Student: What surface does this 82-residue minibinder cover on its target, an HxlR family transcriptional regulator from Paenibacillus?

The target is: MSEHSEHNEEYEVCTEVIGEVLKIVAVKRAVHVIGELHDGPQRFNRLRRNLGNISTQSLTVILRHLEQNGIIQRQVMPTMPVTVEYSLTEQGREFEDVLNVIHDWGASRREHRTSLGKASSLSEK

The starting binder is: PDDGYDKHYDRAVEEFRKALKKGGVKDEKEIQELAEDYAGDFIEKMIAGKPASNLAIEEKEFQKQIKIQAEAVKEAWKKLNQ

A model of the two together, with the target as the first chain:
């Protein structure tokens, strides 16, 4: 009884933590925004152009989402006219490393499926 | 009144285009690119501190702030082009 209860609690905590992380990237193009900030701070309209001229509202929602999750920071410069820049936080750079691991797993998985397809085709000979 | 977010951006672009022309910028491609850059930063400033679930910009505040910013753009470029 206690072993089953303890196991279920650990499994449920694990799925909750993973779920929280996955929600960060579940917003469309969030990963693309993170990638565009890899090399340093970017102004809003430069990000917008680099993402294929998505709507300003769409980009703003993504940026707010990433900001609320601590992945990016926004800096409003005290200039006239005003200037606003976005950059990765330290946590954002750490999260980028997580995304790289996800990418590597996915790329390897894709190659494995391709190799199975080739092996199946060759064995028919 | 229509308070669509993308409409506020487009309106800001048009106001900054007018300011740039009055400031002496002649090249249409340059006017458009500068206006879009100013508008993007302006809108992001206007929504600073707002939650992602509510990015609405009040029309009175938009009109007040766009006039201030557009005047600043015009004066900066007039000075630069002298």

Tutor: It covers a patch of helices, strands and loops where arginines mix with polar and hydrophobic side chains. Every structure and binding outcome here is predicted rather than measured.

Student: If we introduce P51S, should we expect the binder to improve?

Tutor: No, expect no meaningful change. The binder's P51, in a loop, only grazes target Q68, and serine finds no lasting partner. Binder K50 loses its backbone hydrogen bond to target R64, apparently at little cost. The starting design remains the current lead.

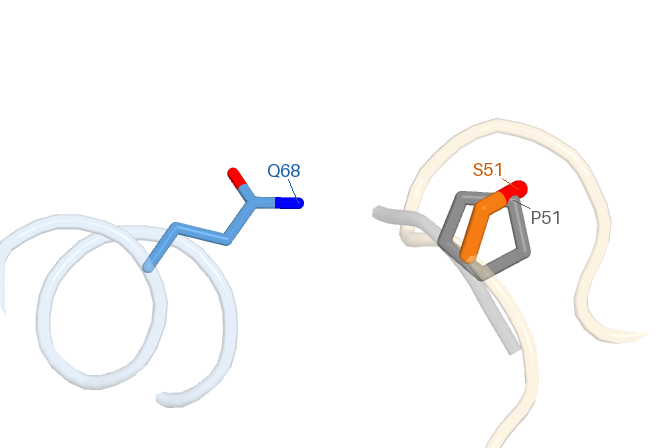
P51S near target Q68, with the old side chain gray, the new one orange and the target's residues blue. Only one of the repeated predictions is pictured each time, with dashes for its possible hydrogen bonds; the text follows the consensus of the predictions, so the two can differ.

Student: After E44F, does predicted binding go down?

Tutor: Yes, it goes down. In the binder's second helix, E44 rests against target F44 and Y86 and hydrogen-bonds to T60 and Y86. Phenylalanine cannot make those bonds, which may be why the variant has no reliable placement.

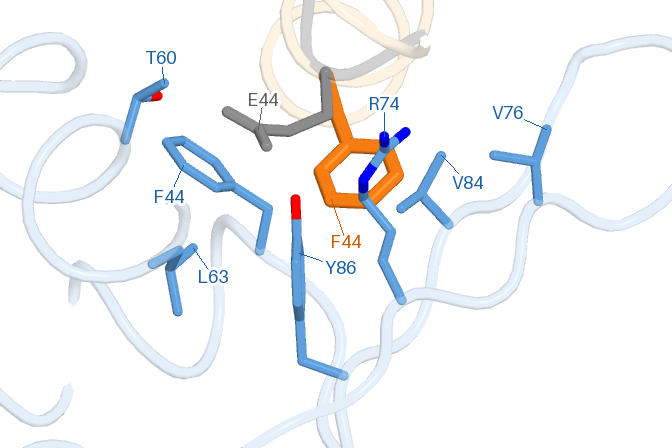
E44F overlaid on the earlier pose, with target F44, T60 and Y86.

Student: Would swapping the current lead for the D41A variant improve our hit?

Tutor: No, a large setback is predicted. The binder's D41, also in helix 2, forms a salt bridge with target R43 and touches V82, T83 and V84. Alanine gives up the charge and some reach, and the modelled complex becomes uncertain.

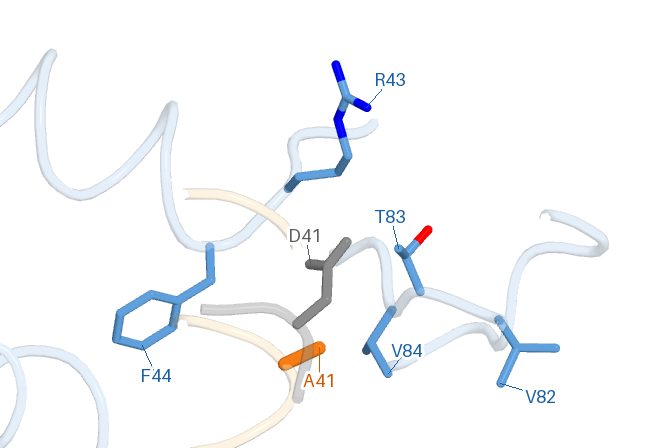
D41A with target R43, V82, T83 and V84.

Student: Should we expect D41L to improve the binder?

Tutor: No, expect a steep decline, with no dependable pose. Leucine is close to aspartate in size but cannot pair with target R43, suggesting that filling the space is not enough.

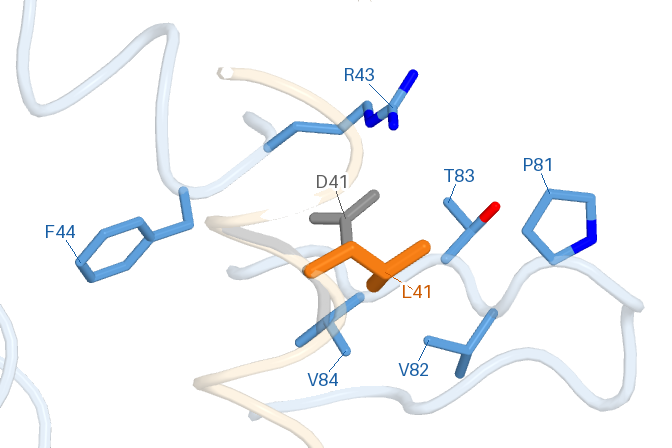
D41L overlaid on the earlier pose, with target R43, T83 and V84.

Student: Does predicted binding drop after E36S?

Tutor: No, it stays level. E36, in binder helix 2, only brushes target N45 and R49, while the serine variant makes a backbone hydrogen bond to N45. Binder D6 loses its hydrogen bond to target T56, and binder D41 its contact with target V82, so the changes may cancel. The mutation is not kept.

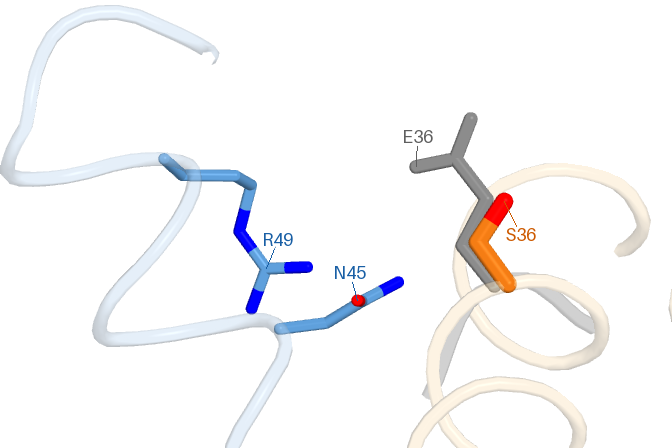
E36S with target N45 and R49.

Student: Would the D41T variant be a step up from the current lead?

Tutor: No, it is a major predicted setback, and its docking is uncertain. Threonine can hydrogen-bond, but a neutral hydroxyl seems a poor substitute for a carboxylate beside target R43.

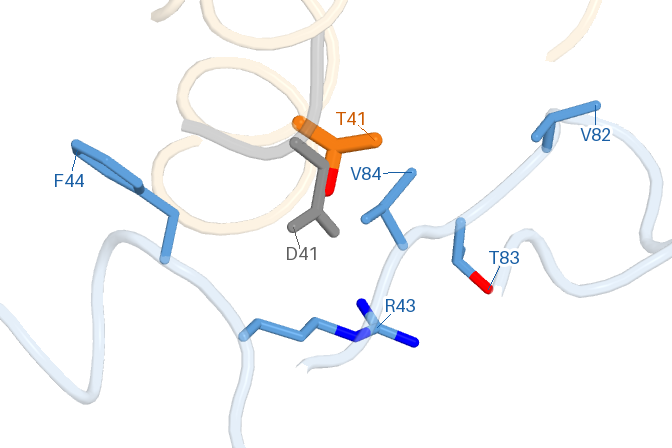
D41T with target R43, T83 and V84.

Student: If we introduce Q69L, should we expect a gain?

Tutor: No, expect a decline. Q69, in binder helix 3, lies against target P81 and hydrogen-bonds to the backbone of V82. With leucine no convincing pose emerges, perhaps because the amide helps locate this helix on the target's loop.

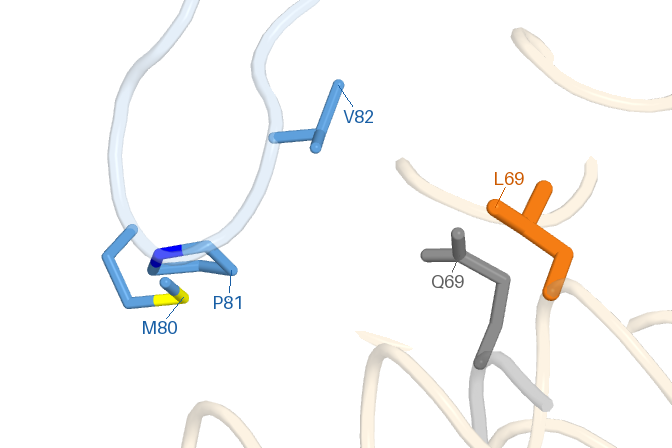
Q69L with target M80, P81 and V82.

Student: After E44M, does modelled binding weaken?

Tutor: Yes, it weakens, and the binder's placement is unclear. Methionine is flexible and could plausibly pack against target F44, but it cannot replace glutamate's hydrogen bonds to target T60 and Y86.

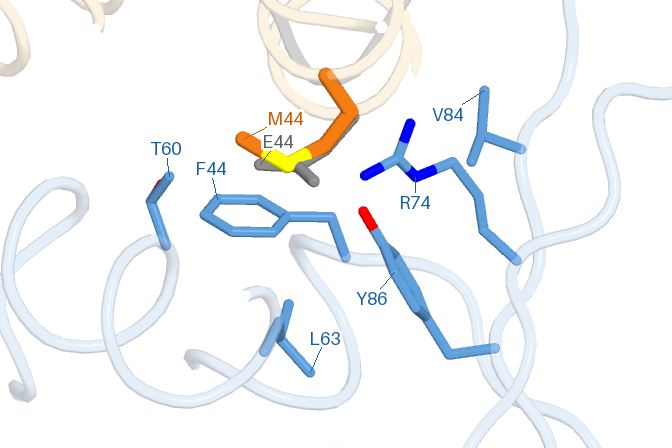
E44M with target F44, T60 and Y86.

Student: Would swapping the current lead for the E44Q variant improve our hit?

Tutor: Yes, an improvement is predicted, and this becomes the current lead. Glutamine keeps the hydrogen bonds to target T60 and Y86 and packs against target F44 and V84, although binder D41 loses contact with target V82. A neutral amide probably costs less to bury among these hydrophobic residues than a carboxylate.

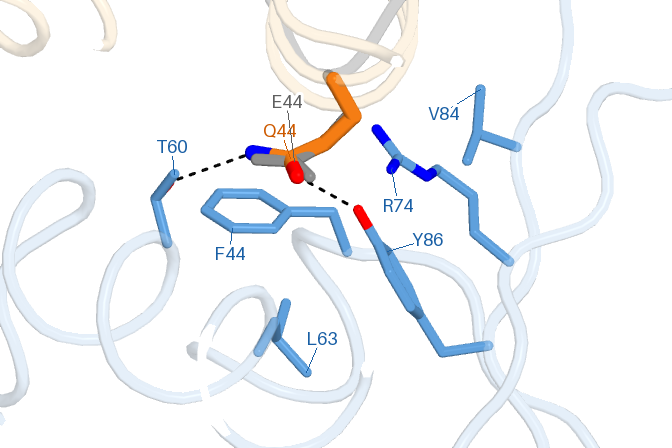
E44Q with target F44, T60, V84 and Y86.

Student: If we add A48R, should we expect the binder to improve?

Tutor: No, expect a decline. A48, in binder helix 2, makes only glancing contact with target R64 and R74. Arginine reaches R74 and packs against it, but repulsion between the two positive charges likely outweighs that contact.

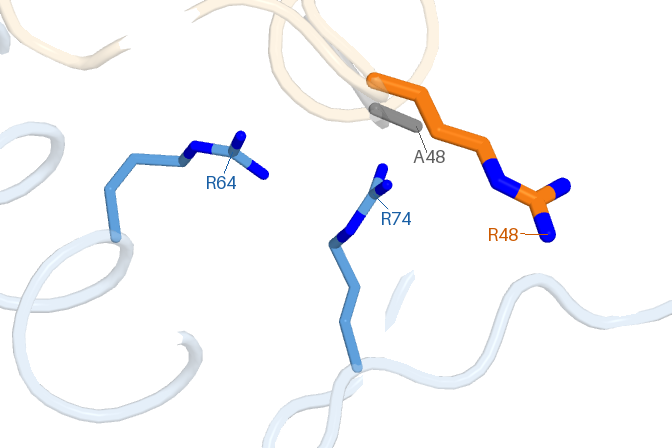
A48R with target R64 and R74.

Student: Does predicted binding fall after Q44Y?

Tutor: Yes, it falls sharply, leaving no trustworthy pose. Tyrosine has a hydroxyl, but its bulky ring probably cannot position it to reproduce glutamine's bonds to target T60 and Y86.

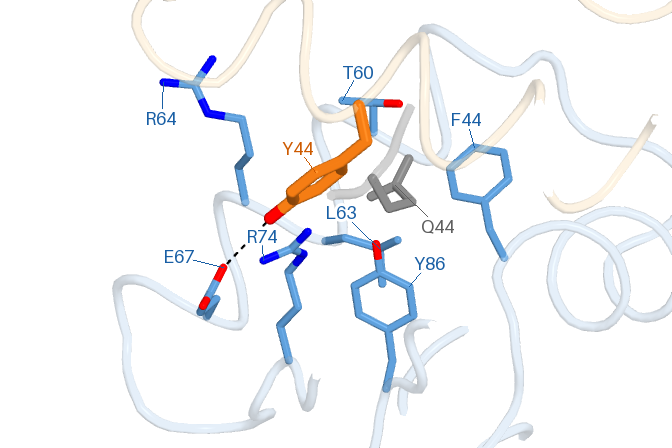
Q44Y with target F44, T60, R64 and Y86.

Student: Would the D41W variant improve on the current lead?

Tutor: No, the prediction is a large setback, with no settled binding mode. Tryptophan removes the charge that pairs with target R43 and may also crowd T83 and V84.

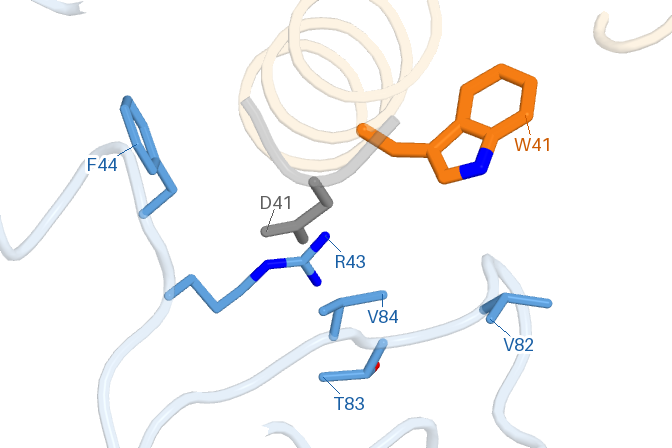
D41W with target R43, T83 and V84.

Student: If we introduce Y5L, should we expect an improvement?

Tutor: Yes, expect a large one, and it joins E44Q in the current lead. Y5, in binder helix 1, contacts target T56, Q57 and T60 and hydrogen-bonds to T60. Leucine keeps only the packing against Q57 and T60. However, binder D6 now packs against target T56 and shifts its hydrogen bond to that residue's backbone, while binder A48 gains a backbone hydrogen bond to target R74. The smaller side chain may let the binder seat better.

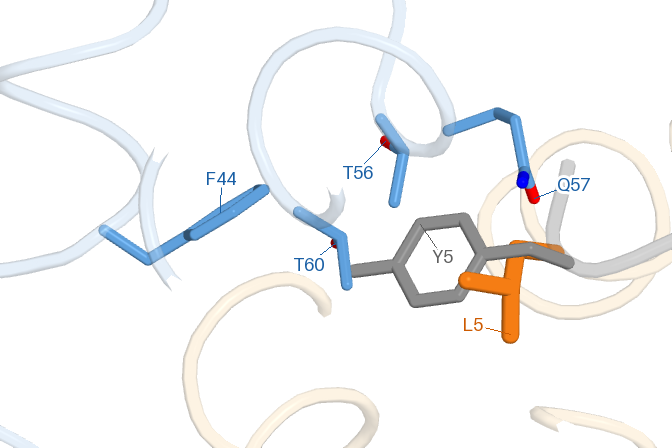
Y5L with target T56, Q57 and T60.

Student: After D3F, does predicted binding go down?

Tutor: No, it goes up instead, and the current lead takes this mutation too. D3, in the binder's opening loop, has no stable target contact. Phenylalanine lies against target Q57 and adds a backbone hydrogen bond to it, as does binder P1. Binder A48 also gains packing against target R74. The ring may help anchor a loose end of the chain.

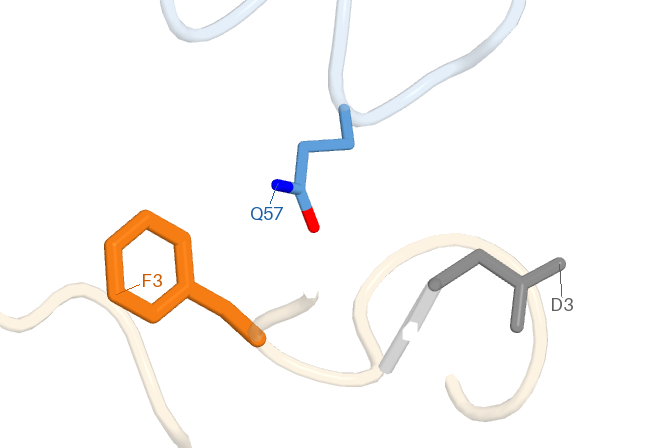
D3F beside target Q57, with the old binder overlaid on the new pose.

Student: Would swapping the current lead for the D41P variant improve our hit?

Tutor: No, a severe setback is predicted. Proline contacts target F44, V84 and Y86, but it loses the R43 salt bridge and may distort helix 2. The pose shifts, and binder Y9 and E36 gain contacts with target F44 and N45, respectively. That apparently cannot offset the other losses, including binder D37's salt bridge to target R49 and binder L5's packing against target T60.

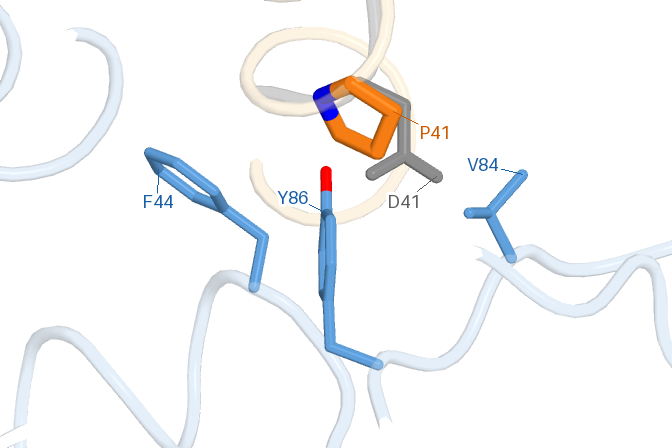
D41P with target F44, V84 and Y86, the old binder overlaid on the new pose.

Student: Should we expect Q44F to improve the binder?

Tutor: No, expect a decline. In a shifted pose, the ring touches target L63, R64, E67, R74 and Y86, but the hydrogen bonds to T60 and Y86 are gone. Binder E36 and D37 gain contacts, while binder L5 leaves target T60 and binder Y9 loses its bonds to target N45 and R48. Broader packing seems unable to replace well-placed polar contacts.

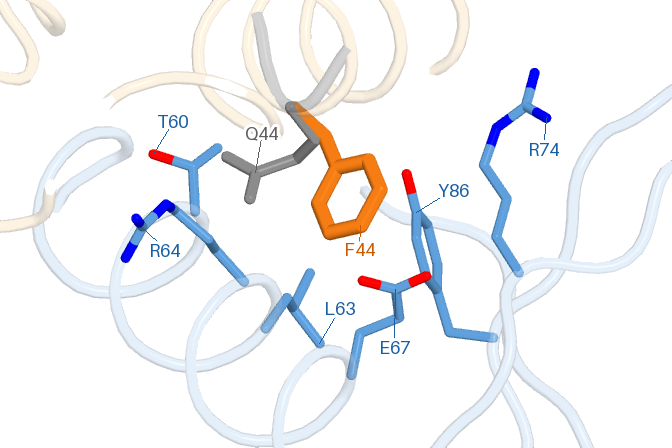
Q44F with target L63, R64, E67, R74 and Y86, the old binder overlaid on the new pose.

Student: Which design comes out best overall?

Tutor: D3F/Y5L/E44Q, which is predicted to bind far better than the start and has a confidently modelled interface.

Its sequence is: PDFGLDKHYDRAVEEFRKALKKGGVKDEKEIQELAEDYAGDFIQKMIAGKPASNLAIEEKEFQKQIKIQAEAVKEAWKKLNQ

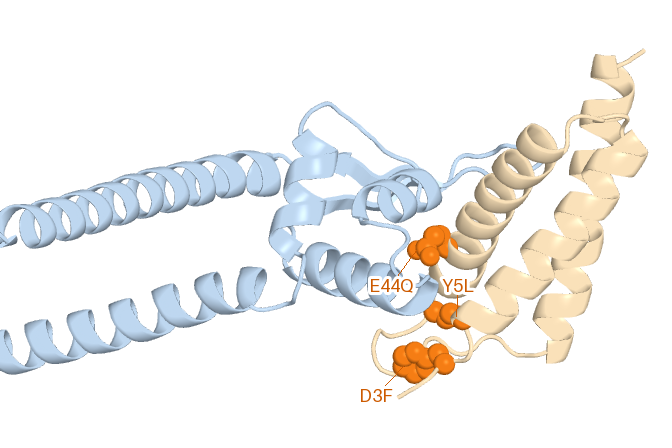
The whole final complex, with the target pale blue, the binder pale orange and the D3F/Y5L/E44Q side chains as orange spheres.

Student: What does this target want from a binder?

Tutor: The predictions favor two polar anchors on binder helix 2. One is aspartate at 41, paired with target R43, since every replacement tried fares far worse. The other is glutamine at 44, which bonds to target T60 and Y86 without carrying a charge. Around them, they favor leucine at binder position 5, phenylalanine at 3 against target Q57, and glutamine at 69 to bond with the backbone of target V82.

They argue against aromatic residues or methionine at binder position 44, and against arginine at 48, where it meets target R74. Binder positions 36 and 51 accept serine with no clear gain or loss.